The target was a DUF370 domain-containing protein from a Bacillota bacterium, or possibly one domain of it.

Target sequence: MFLHVGAEVSVCGEDIIGIFDYRLFKSESFQEFLAFSRWTSEIITLEGATKSIVISDGKIYLTPVTPSTLVRRWRRGREEAAWN

The starting design was a 93-residue minibinder: DEAEEILEEAEKELFEVMAKGYKEVRRLLSEKGELSDEEKQAFKVERQKVLQAMKERRRALERDDPTPEEIEEKMERIKEAFSELVEAVEGMQ

Backbone model:
Amino acid sequence: MFLHVGAEVSVCGEDIIGIFDYRLFKSESFQEFLAFSRWTSEIITLEGATKSIVISDGKIYLTPVTPSTLVRRWRRGREEAAWN
Amino acid sequence: DEAEEILEEAEKELFEVMAKGYKEVRRLLSEKGELSDEEKQAFKVERQKVLQAMKERRRALERDDPTPEEIEEKMERIKEAFSELVEAVEGMQ
């Protein structure tokens, strides 16, 4: 099952580690995490002003979609999948 | 919205644990020279365990009826995985 994170990009929900507010991007500790994650992760910057950071296994997305919107999309997708 | 609030608080907790753990890992790594291929591979294995523990906590939070006890258990597993990663880095070189 996939989460739409902006533009035409979708992320496998089982690979999502966390969805974070963009203000963490400026954090020294988050920058340290990114530095070590480069060994196994690709950083993908979507167009627009970054509002969320989606961390997944292998990829980190900087997306203009807000954290609350992403959470609502994910919950809605899970509810629809449970129908099927 | 209640579910959004729960996830927002859970993400703040995860960020604090991640910040503490990776700060310690970075500090230890700054004391090392260039890592061998074996050391890099060992680091990746231990880091993957941390990532897997984080995914398990995320999956538990997204189930229909997560319990606070289960979420705390998953957080403790993340802390344990960070401790193992720190120990692996301490043992390098």

The target's site combined a strand (Ile17 to Phe20), an aromatic helix face (Phe33, Phe36, Trp39), acidic residues (Glu14, Asp15, Asp57) and an arginine-rich helix carrying Trp74. All structures and binding effects described here were predicted by computation, and none was measured. Each mutant was made from, and compared with, the best design so far, called the incumbent; mutations always refer to the binder.

## Mutant 1

K55N replaced a lysine that formed salt bridges with target Asp15 and Asp57, and E62D shortened a glutamate touching target Trp74 and Arg78. The pair was predicted to be deleterious. No reliable complex emerged, so lost charge pairing was only a possible explanation.

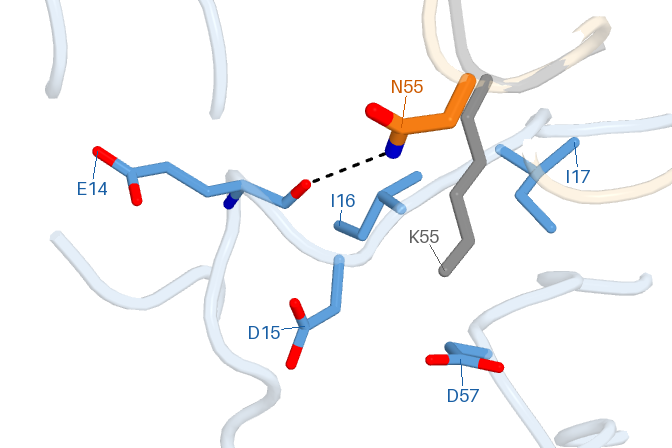
K55N near target Asp15 and Asp57, with the old side chain gray, the new one orange and target residues blue. The close-ups each come from a single predicted structure, whose polar contacts are dashed; the discussion ignores those that don't recur across predictions.

## Mutant 2

E4Q removed a salt bridge to target Arg72, R47H altered a hydrogen-bond partner of target Thr40, and R58N replaced an arginine grazing the target strand. The predicted effect was neutral. His47 made little contact, but Gln4 hydrogen-bonded to target Ser68 and Arg75, and Asn58 to the target's Ile16 backbone, perhaps offsetting the losses.

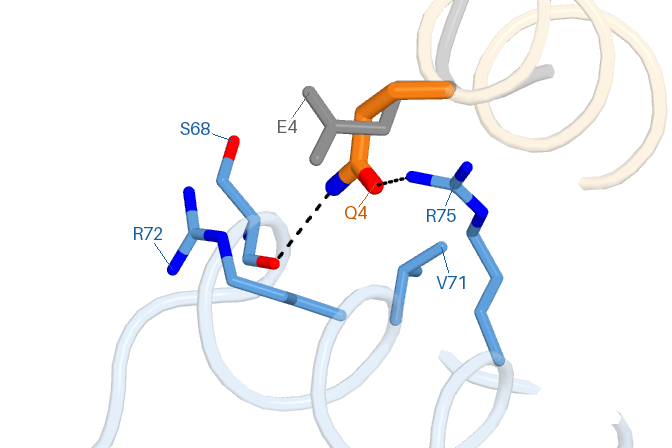
E4Q with target Ser68, Val71, Arg72 and Arg75.

## Mutant 3

F15A removed a ring resting on target Phe20 and Leu24. It came with R58N and D64P, at positions marginally touching the target's strand and Arg78, respectively. This mutant came out behind in the prediction. Its placement was too uncertain to reveal contacts or implicate one mutation.

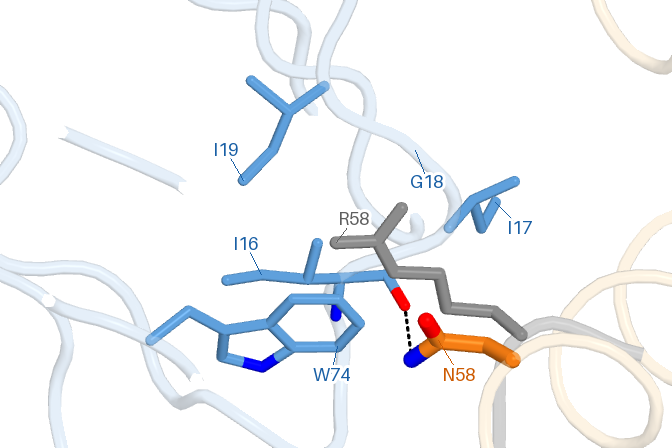
R58N with target Ile16 to Ile19 and Trp74.

## Mutant 4

L35I changed a loop leucine lying against target Trp39, while K40Y replaced a lysine without stable contacts. Together they were predicted to be neutral. Ile35 lost the tryptophan and Tyr40 picked it up, suggesting that one hydrophobic contact substituted for another.

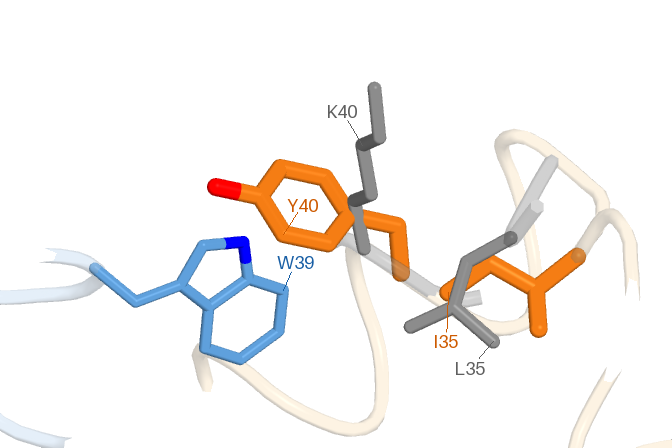
L35I and K40Y near target Trp39, with the old binder superimposed on the new pose.

## Mutant 5

Y22F, R47E and R63N altered residues that respectively touched target Phe33, hydrogen-bonded to target Thr40 and brushed target Arg78. The mutant came out level in the prediction. Phe22 contacted both Phe33 and Phe36 of the target, and Glu47 kept the hydrogen bond, so neither the old hydroxyl nor the positive charge appeared essential.

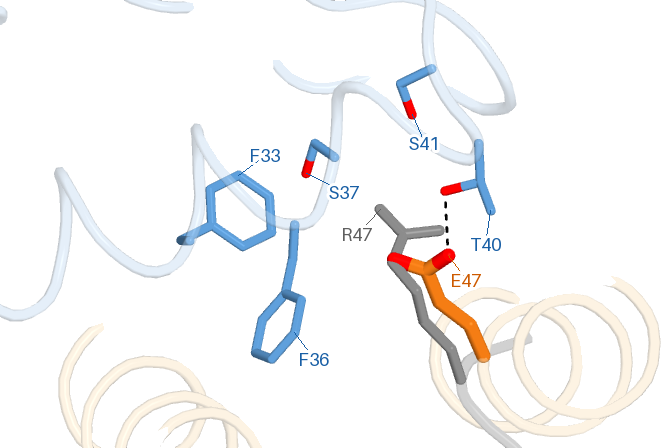
R47E with target Phe33, Phe36 and Thr40.

## Mutant 6

E13K reversed a charge with no lasting target contact, and L51V shortened a leucine packed against target Ile17. The combination was predicted to be beneficial and became the incumbent. Lys13 remained unengaged, while Val51 touched target Ile17 and Asp57. The compact valine may have fitted better, although its effect was not isolated.

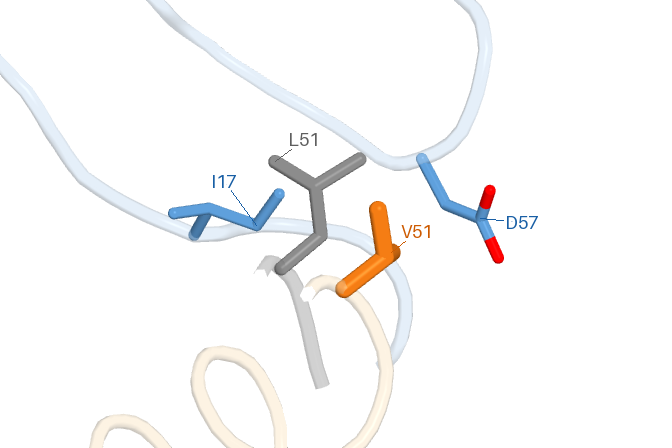
L51V with target Ile17 and Asp57.

## Mutant 7

E11F replaced a glutamate that lay on target Gly18 and Phe20 and hydrogen-bonded to the Ile19 backbone between them. F43Y added a hydroxyl to a ring touching target Phe36 and Thr40. The mutant came out ahead in the prediction, and both mutations were kept.

Phe11 covered the same strand and reached target Trp74, while Tyr43 packed against target Phe36 and Trp39. Glycine's lack of a side chain leaves room for a ring, and burying this nonpolar surface plausibly outweighed the lost hydrogen bond.

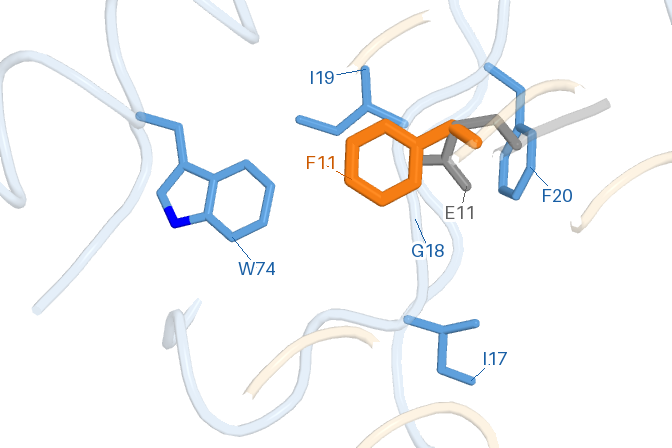
E11F with target Ile17 to Phe20 and Trp74.

## Mutant 8

R58M replaced an arginine that now hydrogen-bonded to the target backbone at Gly13, Glu14 and Ile16 and formed a salt bridge with Glu14. E62F replaced a glutamate hydrogen-bonded to target Trp74. The prediction was strongly deleterious. Both new residues still packed on Trp74, but neither side chain could reproduce those polar bonds, which probably explained the decline.

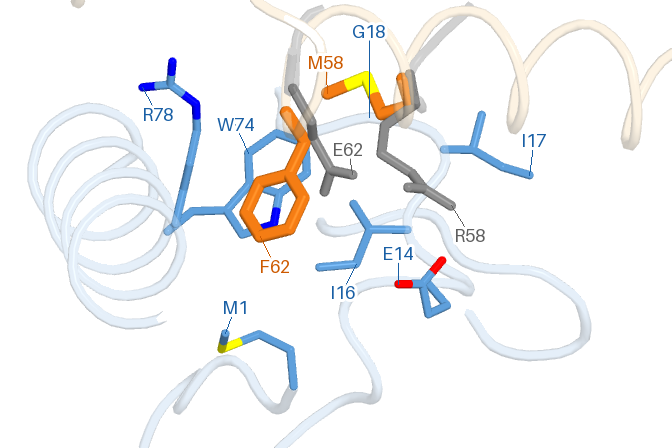
R58M and E62F with target Glu14, Ile16, Trp74 and Arg78.

## Mutant 9

R59V removed a salt bridge to target Glu14, and R63D reversed a charge at the fringe of target Arg78. This pair fell behind in the prediction. Neither replacement held a steady contact, and removing positive charge near the acidic Glu14 was a likely cost.

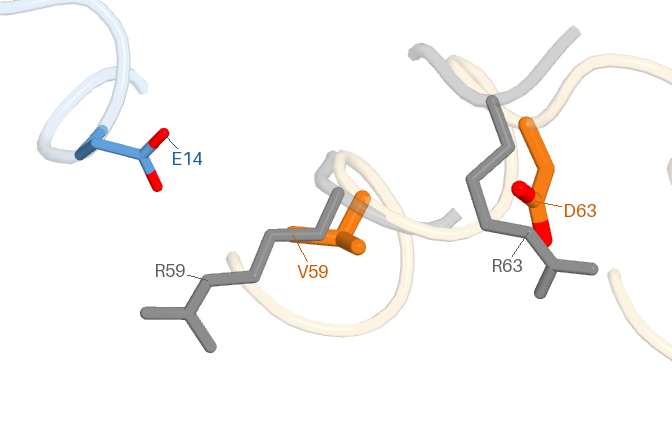
R59V and R63D with target Glu14.

## Mutant 10

L14M changed a leucine on target Phe20, V51I enlarged the valine beside target Ile17 and Asp57, and M54K replaced a methionine on Ile17. The set was predicted to be strongly deleterious, and no dependable binding arrangement was found. Crowding, or placing a charge against the nonpolar isoleucine, might have been responsible.

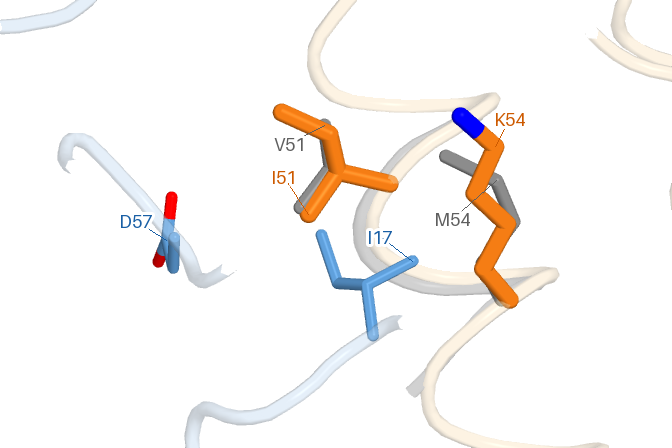
V51I and M54K with target Ile17 and Asp57.

## Mutant 11

D1S removed a salt bridge to target Arg75. R58E and R59K replaced both arginines paired with target Glu14, the first also a backbone hydrogen-bond donor. The mutant came out far behind in the prediction. Ser1 only grazed Arg75, Glu58 retained just target Trp74, and Lys59 disengaged. Glutamate could not donate arginine's hydrogen bonds and probably repelled Glu14.

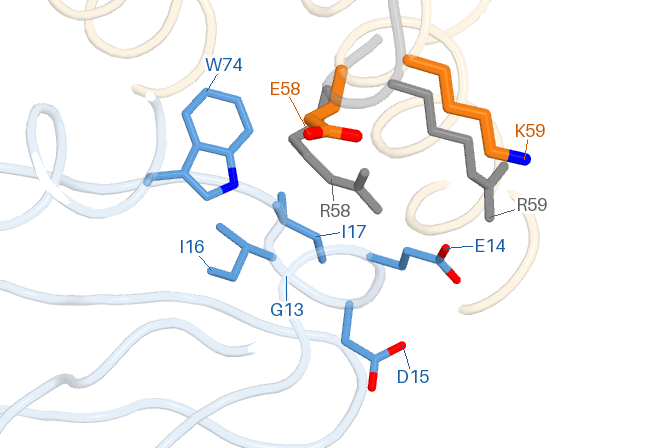
R58E and R59K with target Gly13 to Ile17 and Trp74.

## Mutant 12

L7V shortened a leucine on target Val71, Trp74 and Arg75. F15A removed the ring contacting target Phe20, Leu24 and Phe25, and A19I enlarged an unengaged alanine. The trio was predicted to be beneficial and became the incumbent.

Val7 kept target Val71 and Trp74, Ala15 kept Phe20, and Ile19 reached target Ser29 and Phe30. Redistributing bulk along the helix may have improved its fit. Since F15A also appeared in mutant 3, its value possibly depended on the accompanying changes.

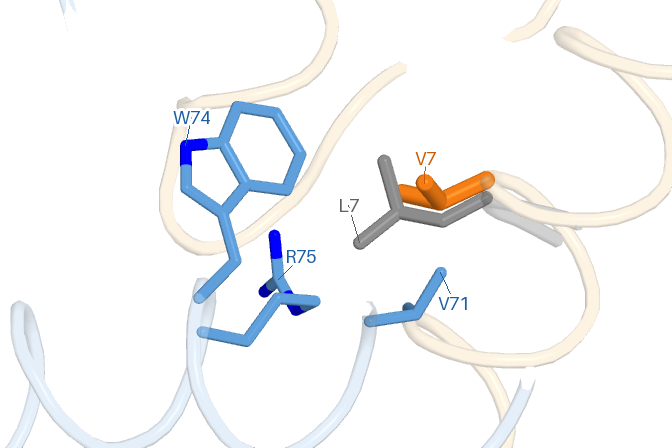
L7V with target Val71, Trp74 and Arg75.

## Mutant 13

R26L removed a salt bridge to target Glu32, R58F replaced the arginine bonded to target Glu14 and the surrounding backbone, and L61R changed a leucine on target Trp74. The predicted effect was strongly deleterious. Leu26 packed on target Phe36 and Trp39, Phe58 spread over the target strand, and Arg61 disengaged. The added packing apparently could not compensate for the lost interactions.

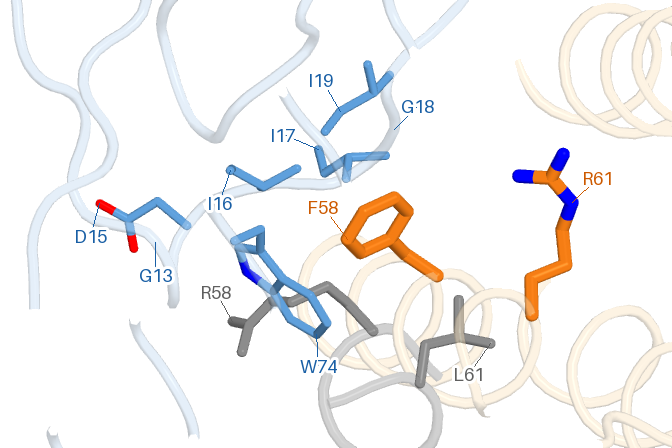
R58F and L61R with target Gly13, Ile16 to Ile19 and Trp74.

## Mutant 14

M18Q replaced a methionine on target Phe33 and Ile55, L28I changed a residue with no stable target contact, and R47N removed a hydrogen bond to target Thr40. The mutant came out ahead in the prediction and was carried forward. Gln18 and Asn47 made only glancing contacts and Ile28 had no steady ones, so the interface did not explain the gain.

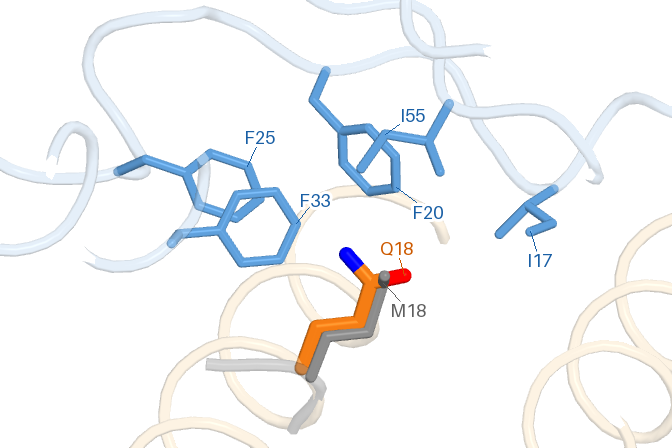
M18Q with target Ile17, Phe20, Phe33 and Ile55.

## Mutant 15

A3L and R63Q changed residues skimming target Arg75 and Arg78, respectively, while K12R changed a lysine on target Leu24. These mutations were predicted to be neutral. Leu3 packed on Arg75, Arg12 retained Leu24 and Gln63 lost contact, suggesting tolerant positions at the interface's edge.

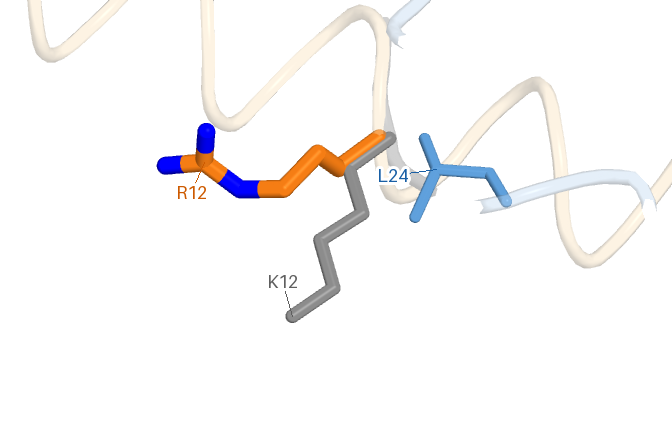
K12R with target Leu24.

## Mutant 16

E4Y removed a salt bridge to target Arg72, A15F restored the ring where alanine now touched target Phe20, Leu24 and Phe25, and K44L altered a lysine grazing target Trp39 and Thr40. The prediction placed this mutant behind. Tyr4 packed on target Ser68 and Val71, Phe15 reached target Phe30, and Leu44 stayed marginal. Binder Ile19 shifted from target Phe25 to Phe33, hinting that the restored ring crowded it.

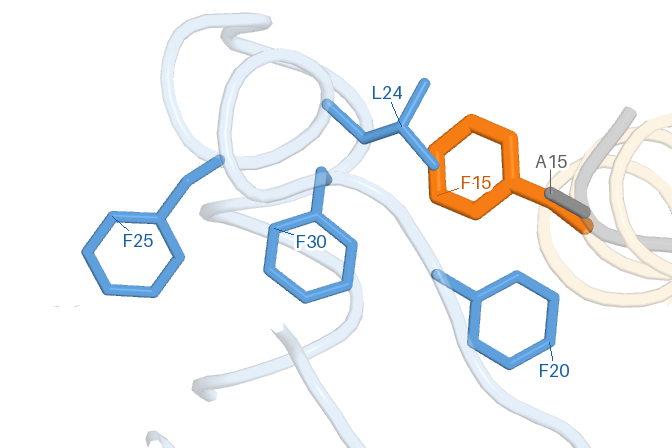
A15F with target Phe20, Leu24, Phe25 and Phe30.

## Mutant 17

V7L enlarged the valine on target Val71 and Trp74, L14P replaced the leucine on target Phe20, and V51E introduced an acid beside target Asp57. The combination was predicted to be strongly deleterious. Leu7 added target Arg75, Pro14 lost contact, and Glu51 touched target Ile17 instead of Asp57. Helix disruption by proline and repulsion between the acids were both plausible causes.

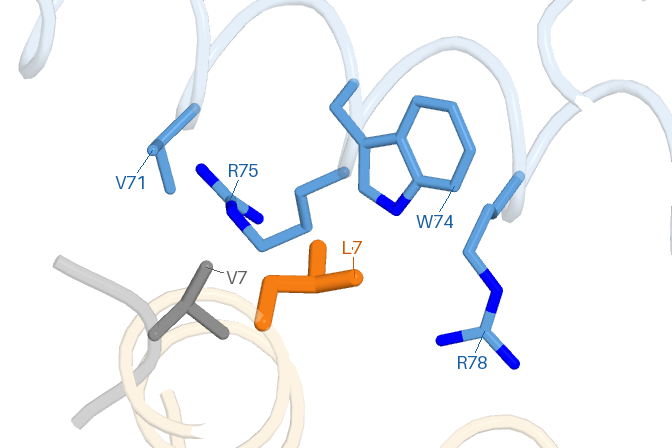
V7L with target Val71, Trp74, Arg75 and Arg78.

## The final design

Mutant 14 was the best overall, carrying L7V, E11F, E13K, F15A, M18Q, A19I, L28I, F43Y, R47N and L51V. It came out far ahead of the start in the prediction, with a confidently modelled interface.

Final sequence: DEAEEIVEEAFKKLAEVQIKGYKEVRRILSEKGELSDEEKQAYKVENQKVVQAMKERRRALERDDPTPEEIEEKMERIKEAFSELVEAVEGMQ

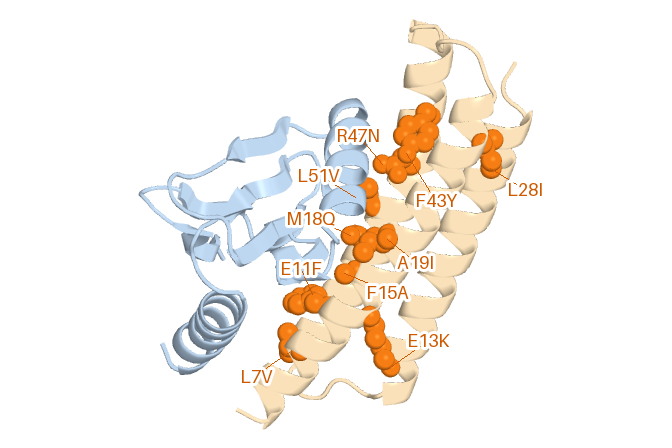
The final complex, with the target pale blue, the binder pale orange and side chains differing from the start as orange spheres.

The predictions favored a hydrophobic binder face bordered by complementary charges, though every mutation was tested in combination. They favored an aromatic residue at binder position 11, spanning the target strand and Trp74, and nonpolar Leu14 and Met54 against target Phe20 and Ile17. Small side chains suited binder positions 7 and 51, as did Ala15 when paired with Ile19. Binder Tyr22, Leu29, Leu35 and Tyr43 covered the target's aromatic helix.

Among polar residues, the predictions most consistently favored binder Arg58 once it had engaged target Glu14 and the nearby backbone. They also supported keeping binder Lys55, Arg59 and Arg26 opposite target acids, and Glu62 beside target Trp74. They disfavored designs that traded these polar contacts for hydrophobic bulk, put acids beside target Glu14 or Asp57, placed lysine against target Ile17, or introduced proline into the first helix.